The target was a DUF4286 family protein from Gammaproteobacteria.

Target sequence: MKSGKKTQTAYLIAFTNPLPGKEDEYNQWYDKVHLKEVVAIDGFISGRRFKLAPHQMGGAEHQYRYMVMYEVESGKSKTIIEKLVATMPGMRIDPVVDLAESPNFLVESIGDRYLK

Starting antibody Fv, with VH and VL each numbered sequentially: VH: EVQLQESGPSLVKPSQTLSLTCSVTGDSVDVGLWSWIRKFPGNKLEYMGYINLDGDTYYHPSLKSRISITRDTSKNQYYLQLNSVTTEDTATYYCASLIEYVWGAGTTVTVSS VL: DIVLTQSPATLSVTPGDSVSLSCRASQSVHQLLHWYQQKSHESPRLLIKYVKKRLSGIPSRFSGSGSGTDFTLSINSVETEDFGMYFCQQLKSNPLTFGGGTKLEIK

Computed backbone of the complex, before any changes:
């Protein structure tokens, strides 16, 4: 028996920073343009942006102030990445984001969601 | 470990059609950005066009009336066809993956009577 | 089309010299600019993407800078293996275009 029927989830997690002095423009571009363009790619399900919270555990340098989590089709990591890269030349990329330092990670779930 | 290799004629007469094949190993041509680029005598590079994962193509505007890029997923190949060539189409032609940043070795095509 | 103008066309240097290669865009390309190296009888090799991100295996003597319309590839202490052609490429808009190249040659 399959509880919930869909226990496998996958995400593309991307970290970016605005260019110096461009934070407002960066957030407007991300919210109004970029998030929608990426989520429209076949294999993407949804996307949500995050900002680094004001309080963090100490001892680590926090290089990135912003993150996005895109939910993507599970088990298709190569195809998702290739579709994203193939689509990028047609996207609107405003001069507000540091593209040179923008790590991303595609992750697959390895367990059920554990609820308290 | 993606490898690309161009093949086709080294000599084509003016007004004929230039046809080149790119054979791909280590990846599938039905996903990604598969492109053709040429280098003219004098080292000028021109991005001719590409075919994307949806089968849609983009062509350089100066070539749009005479270029075609297609693929055959059963052979894992993609193709360049350039119609009505002139001596100005003499160049080294490269196939390349824009995702992997891997280029073929290039094939030199001379357009001459 | 976005035109990329590279200068100088030829740069003659002695191994050990430090050099800068210029790429200027006819309109802003933001950080959507890559640098390629092509040695004689070889395919172009991507060195740096997005202005300053070196690919794995590229020596740290290569560095990139700039944004918008003016970009520089710097090579600190040129080695004999560095001689060849260098091209910039923009990815901001179609058609994707290359600069005319700079030939780095031994003096």
């Amino acid at each position: 028996m399959k509880s919930g029927k869909k226990t496998q989830t996958a995400y593309l997690i991307a970290f970016t920073n605005p260019l110096p002095g461009k934070e407002d423009e960066y957030n407007q571009w991300y919210d109004k343009v970029h998030l929608k363009e990426v989520v429209a790619i076949d294999g993407f399900i949804s996307g949500r942006r995050f900002k680094l919270a004001p309080h963090q555990m100490g001892g680590a340098e926090h290089q990135y102030r912003y993150m996005v989590m895109y939910e993507v089709e599970s088990g298709k990591s190569k195809t998702i990445i290739e579709k994203l890269v193939a689509t990028m030349p047609g996207m609107r990329i405003d001069p507000v984001v540091d593209l040179a330092e923008s790590p991303n990670f595609l992750v697959e779930s390895i367990g059920d969601r554990y609820l308290k | 470990e993606v490898q690309l290799q161009e093949s086709g004629p080294s000599l084509v007469k003016p007004s004929q059609t230039l046809s080149l094949t790119c054979s791909v190993t280590g990846d599938s041509v039905d996903v990604g950005l598969w492109s053709w680029i040429r280098k003219f005598p004098g080292n000028k590079l021109e991005y001719m066009g590409y075919i994307n994962l949806d089968g849609d193509t983009y062509y350089h505007p100066s070539l749009k009336s005479r270029i075609s890029i297609t693929r055959d997923t059963s052979k894992n190949q993609y193709y360049l066809q350039l119609n009505s060539v002139t001596t100005e189409d003499t160049a080294t032609y490269y196939c390349a993956s824009l995702i992997e940043y891997v280029w073929g070795a290039g094939t030199t095509v001379t357009v001459s009577s | 089309d976005i035109v990329l103008t590279q200068s100088p066309a030829t740069l003659s240097v002695t191994p050990g010299d430090s050099v800068s290669l210029s790429c200027r865009a006819s309109q802003s390309v933001h950080q959507l600019l890559h640098w390629y190296q092509q040695k004689s009888h070889e395919s172009p090799r991507l060195l740096i993407k997005y202005v300053k991100k070196r690919l794995s295996g590229i020596p740290s003597r290569f560095s990139g800078s700039g944004s918008g319309t003016d970009f520089t590839l710097s090579i600190n202490s040129v080695e004999t293996e560095d001689f060849g052609m260098y091209f910039c490429q923009q990815l901001k808009s179609n058609p994707l275009t290359f600069g005319g190249g700079t030939k780095l040659e031994i003096k």

Nothing here was measured: the structures were predicted, and every effect on binding came from the model's assessment of the interface.

## Step 1: VL position 31

Changing Q to A at position 31 of VL made the design less likely to bind, by the model. In the starting design, which served as the first reference, this CDR-L1 glutamine hydrogen-bonded to target D98 and to the backbone of target L99. Alanine can make neither side-chain bond, and their loss may be why the variant had no reliable placement on the target. Q31 stayed.

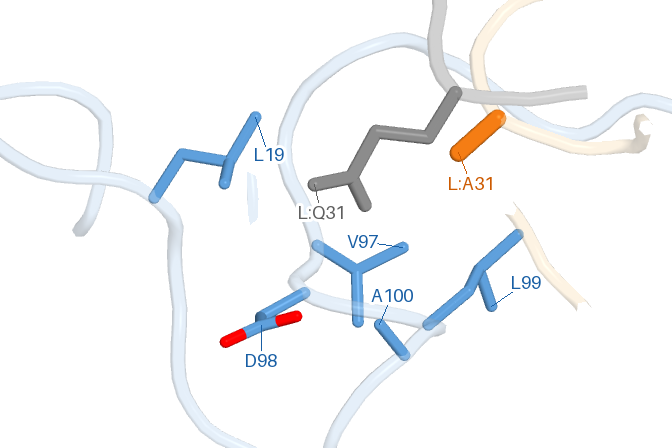
Q to A at VL 31 near target V97, D98 and L99, with the old side chain gray, the new one orange and target residues blue. In every panel, a dashed line is a polar contact in that particular model; only those that persist from model to model count as bonds in the text.

## Step 2: VL position 91

With L to S at position 91 of VL, the model judged binding more likely. The leucine, in CDR-L3, had no consistent contact with the target, and the serine only grazed target P89. The clearer differences lay elsewhere: VL K92 gained a backbone-to-backbone hydrogen bond with target G90, and VH D27 was no longer close to the like charge of target E82. The smaller residue may have let the loop settle against the target. This design became the reference.

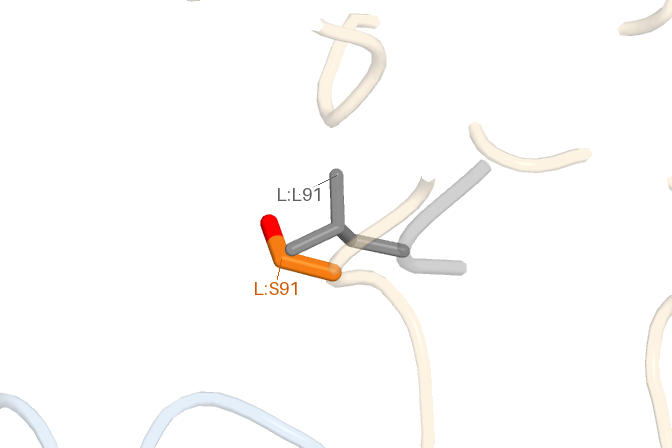
L to S at VL 91, with no target residue near enough to be drawn.

## Step 3: VH position 99

I to R at position 99 of VH left the design far less likely to bind in the prediction. This CDR-H3 isoleucine had rested against E82 in the target helix. An arginine might seem a natural partner for a glutamate, but the model could not settle on a complex. The site probably suited compact nonpolar packing better than a long, charged side chain, and I99 was retained.

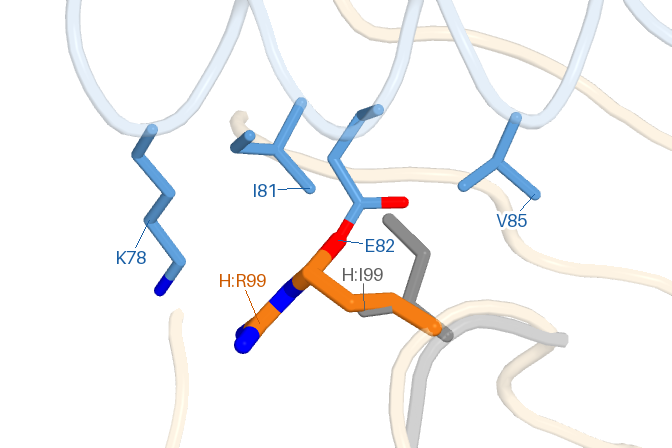
I to R at VH 99, beside target K78, I81, E82 and V85.

## Step 4: VH position 32 and VL position 50

This step combined G to Y at position 32 of VH with Y to G at position 50 of VL, and predicted binding became much less likely. VH G32, in CDR-H1, had just brushed target E82, while VL Y50, in CDR-L2, had lain against target L99 and A100. No dependable binding mode emerged. A new ring could have crowded the helix, or removing the old one could have left a gap at the target loop. The two effects could not be separated, and neither change was kept.

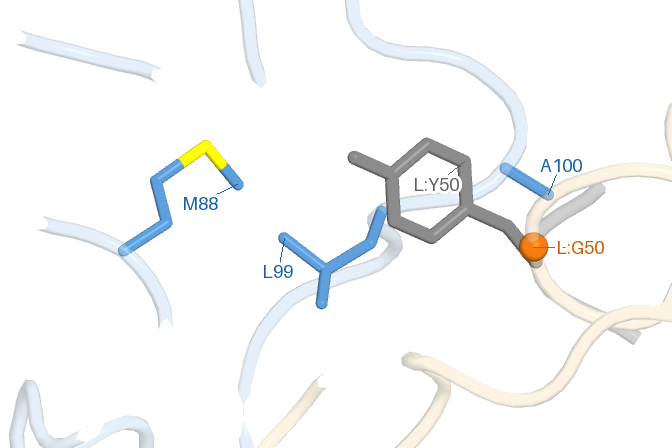
Y to G at VL 50 near target M88, L99 and A100, with the variant laid onto the earlier design's pose.

## Step 5: VL position 32

By the model, L to F at position 32 of VL lowered the likelihood of binding. The CDR-L1 leucine had made hydrophobic contact with target I93 and L99. Phenylalanine is also nonpolar, but its flat, rigid ring may have fitted that surface less well. The variant's position on the target was too uncertain to confirm this, and the reference kept L32.

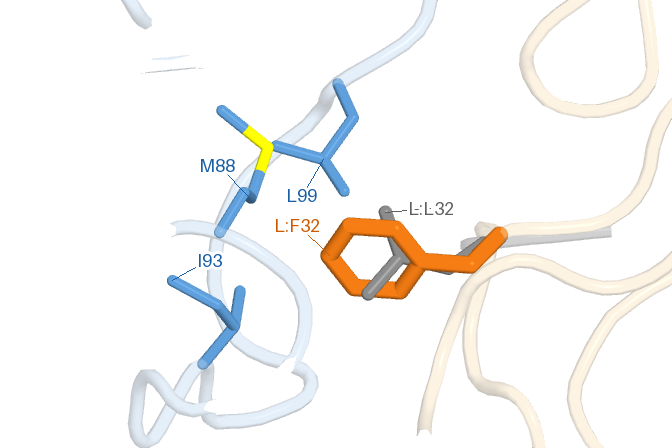
L to F at VL 32, facing target M88, I93 and L99.

## Step 6: VH position 99 and VL position 30

Pairing I to R at position 99 of VH with H to Y at position 30 of VL gave a design far less likely to bind, according to the model. VH I99 had contacted target E82, and VL H30, in CDR-L1, had leaned on target I93 and P95. The variant could not be docked with any certainty. Since the arginine alone had caused a large drop, this said little about the tyrosine. Both were set aside.

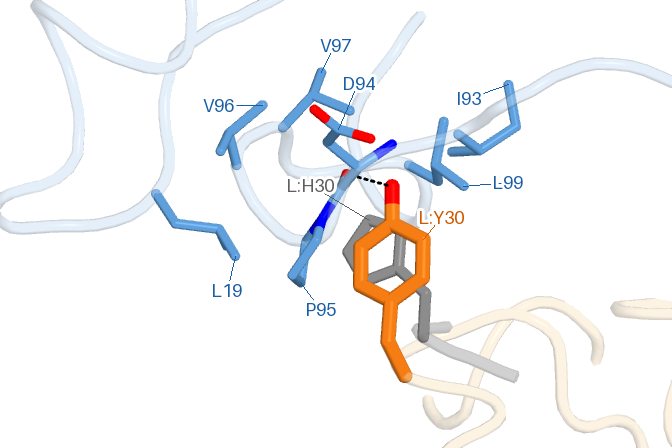
H to Y at VL 30, alongside target I93, D94, P95 and V97.

## Step 7: VL positions 50 and 53

After Y to F at position 50 and K to L at position 53, both in VL, the model found binding much less likely. Within CDR-L2, Y50 had covered target L99 and A100, and K53 had formed a salt bridge with target E101. Phenylalanine keeps the ring without its hydroxyl, while leucine cannot pair with an acid. Losing the salt bridge was a plausible cause, but with two changes and no trustworthy complex, neither could be blamed alone. The reference stood.

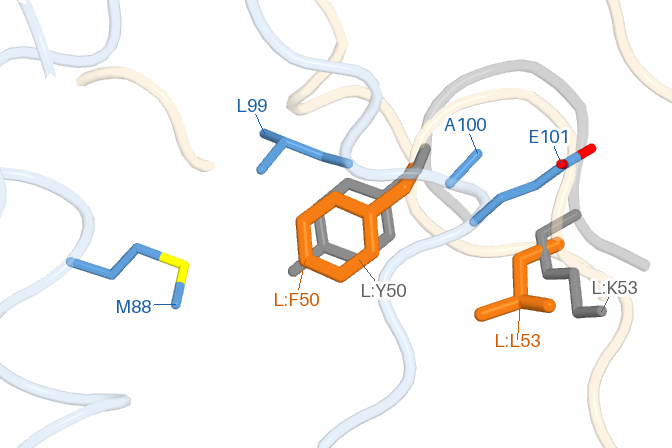
Y to F at VL 50 and K to L at VL 53, near target L99, A100 and E101.

## Step 8: VL position 96

The design carrying L to M at position 96 of VL was less likely to bind, by the model. The CDR-L3 leucine had sat against target P89, whereas methionine hardly reached it, and the bond between VL K92 and target G90 disappeared. A branched side chain seemed to support this part of the interface better than a flexible, unbranched one, so L96 remained.

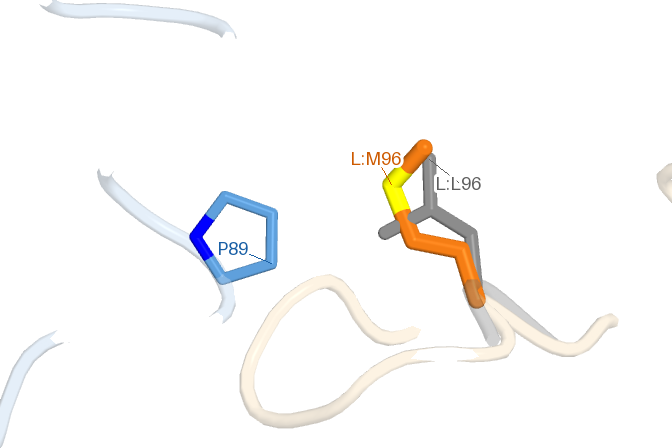
L to M at VL 96, next to target P89.

## Step 9: VH position 33

The modelled chance of binding fell sharply with L to R at position 33 of VH. This CDR-H1 leucine had nestled against E82, V85 and A86 on the target helix, and the arginine variant found no convincing placement. Despite the nearby glutamate, the patch was largely nonpolar, and burying a charge there was probably costly. The change was dropped.

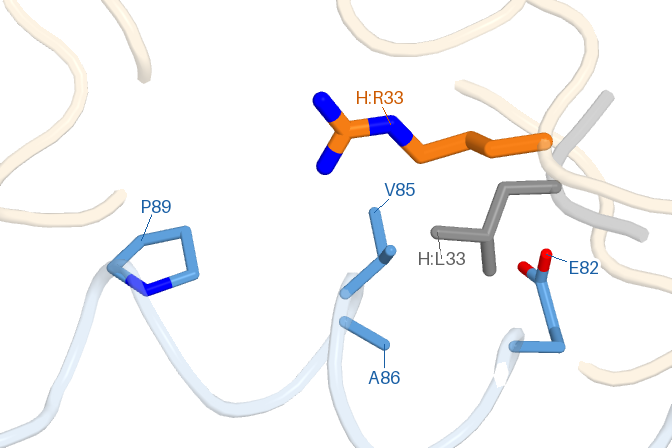
L to R at VH 33, opposite target E82, V85, A86 and P89.

## Step 10: VH position 50 and VL position 93

Y to E at position 50 of VH, together with S to Y at position 93 of VL, made binding far less likely in the model. Both original residues had made only glancing contact, VH Y50 in CDR-H2 with target A86, and VL S93 in CDR-L3 with target P89 and G90. The variant's arrangement on the target was unresolved, and such light contacts did not explain so large a loss. Neither change went forward.

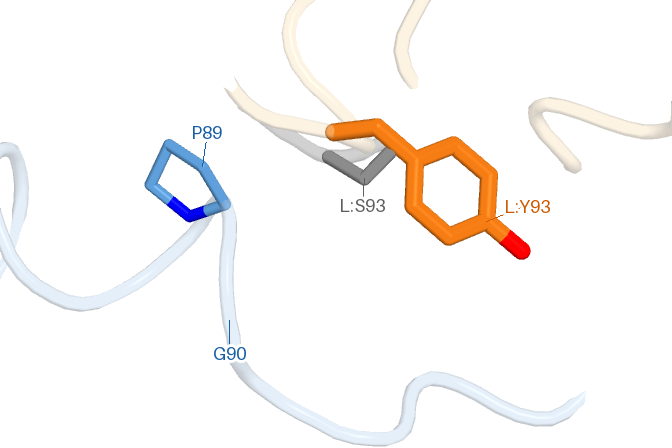
S to Y at VL 93, near target P89 and G90.

## Step 11: VH position 33

With L to Y at position 33 of VH, the design was about as likely to bind as the reference, by the model. Tyrosine kept the contacts with target E82 and A86 and exchanged target V85 for K83. VH L98 gained contact with target A86, while VL K92 lost its bond to target G90, so gains and losses may have balanced. Tolerance of a ring suggested that arginine's problem here had been charge more than bulk. L33 stayed.

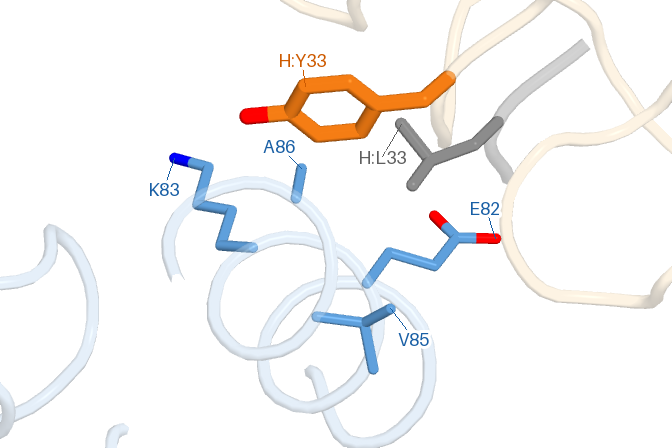
L to Y at VH 33, against target E82, K83, V85 and A86.

## Step 12: VH position 31

The model rated the design less likely to bind after V to L at position 31 of VH. Both residues lay against target K78 from CDR-H1, so the longer side chain gained no new partner. The bond between VL K92 and target G90 was lost, perhaps through a small shift of the whole Fv. That loss had come without penalty in the previous step, however, so the contacts did not fully explain the result. V31 was kept.

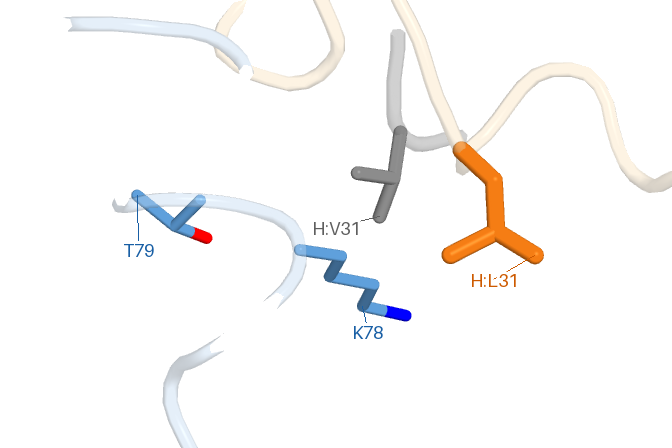
V to L at VH 31, beside target K78 and T79.

## Step 13: VL positions 30 and 52

H to N at position 30 and K to R at position 52, both in VL, made the design far more likely to bind, by the model. H30 had rested on target I93 and P95; N30 kept the P95 contact and hydrogen-bonded to the I93 backbone. In CDR-L2, R52 preserved the lysine's contact with target A100 and added a salt bridge to target D98. VL Q31 also gained a bond to the backbone of target V97, although VL L32 lost touch with target I93.

An amide suits exposed loop backbone, and arginine's broad charged tip readily pairs with aspartate. Either or both could have produced the gain, and they entered the reference together.

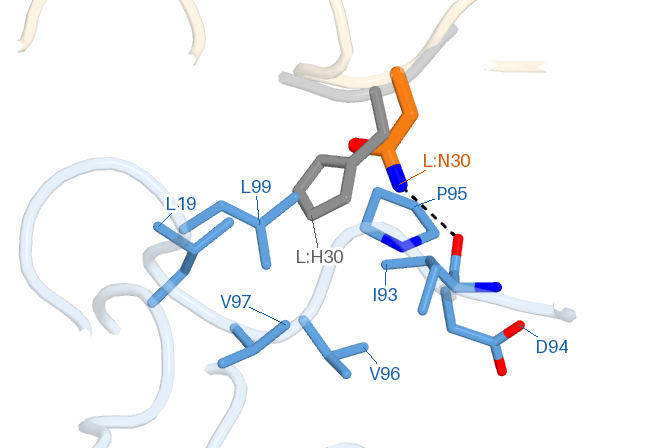
H to N at VL 30, by target I93, D94, P95 and V97.

## Step 14: VL position 32

Tried on the new reference, L to F at position 32 of VL again made predicted binding less likely. The leucine now touched only target L99, and phenylalanine reached both I93 and L99. In CDR-L3, though, VL K92 lost its bond to target G90 and VL L96 lost contact with target P89. The ring seemed to gain local contact at the expense of the neighbouring loop's fit, which could also explain its earlier result. L32 was retained.

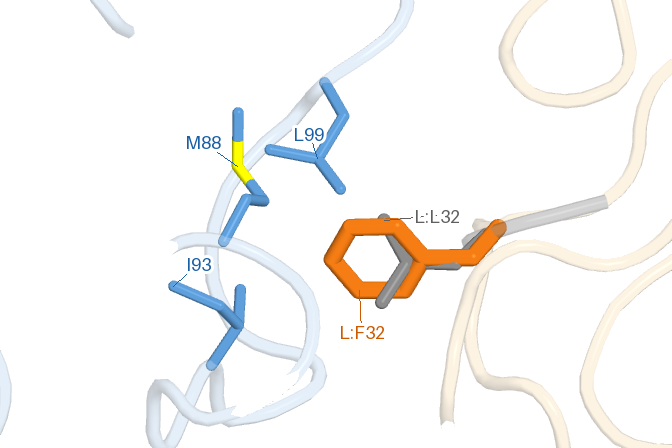
L to F at VL 32 in the updated reference, near target M88, I93 and L99.

## Step 15: VH position 53

Binding became much more likely, in the model's estimate, with L to S at position 53 of VH. The CDR-H2 leucine had lain across target T79, E82 and K83, with a backbone hydrogen bond to E82. Serine gave up the packing, kept that bond and added side-chain hydrogen bonding to E82. A small hydroxyl probably suited this polar stretch of helix better. VL N30 also gained a bond to the backbone of target D94, while VH D54 came near the like charge of target D42, evidently a tolerable cost. This design became the reference.

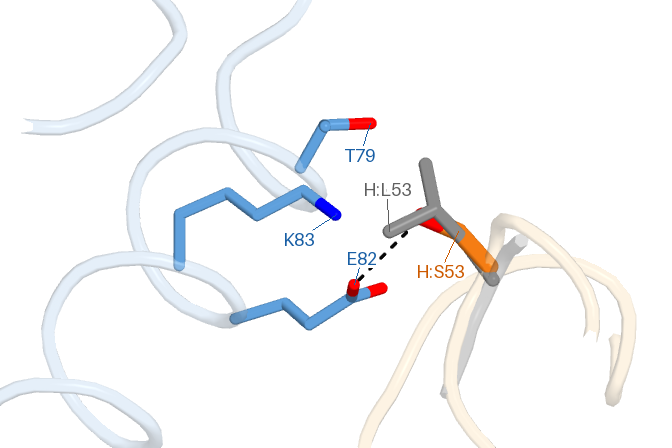
L to S at VH 53, facing target T79, E82 and K83.

## The final design

The best design carried L to S at VH 53 and, in VL, H to N at 30, K to R at 52 and L to S at 91. By the model it was far more likely to bind than the start, and its interface was predicted with confidence.

Final sequence: VH: EVQLQESGPSLVKPSQTLSLTCSVTGDSVDVGLWSWIRKFPGNKLEYMGYINSDGDTYYHPSLKSRISITRDTSKNQYYLQLNSVTTEDTATYYCASLIEYVWGAGTTVTVSS VL: DIVLTQSPATLSVTPGDSVSLSCRASQSVNQLLHWYQQKSHESPRLLIKYVRKRLSGIPSRFSGSGSGTDFTLSINSVETEDFGMYFCQQSKSNPLTFGGGTKLEIK

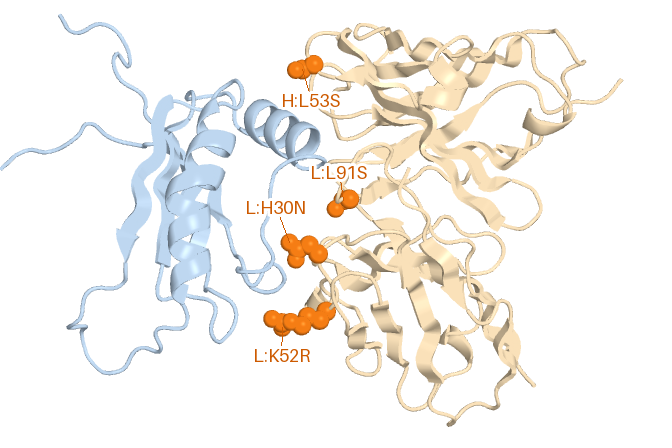
The final complex, with the target pale blue, the binder pale orange and the side chains that differ from the start as orange spheres.

## What the predictions favored

On the target helix, the predictions favored uncharged packing from VH V31, L33 and I99, with tyrosine tolerated at 33. Target E82 was best met by hydrogen bonds, from VH S53 and the backbone of VH G32. VH D27 and D54 formed salt bridges with target K78 and K83, though neither was varied.

Along the target loop, the favored design used amides at VL 30 and 31 to bond with the backbone, and basic residues at VL 52 and 53 to pair with target D98 and E101. VL L32 and Y50 covered target L99, and VL L96 met target P89. A small serine was preferred at VL 91, beside the backbone bond from VL K92 to target G90.

The predictions argued against arginine at VH 33 or 99, even with an acid nearby, and against removing the amide at VL 31. They also disfavored seemingly mild nonpolar swaps: leucine at VH 31, phenylalanine at VL 32 and methionine at VL 96.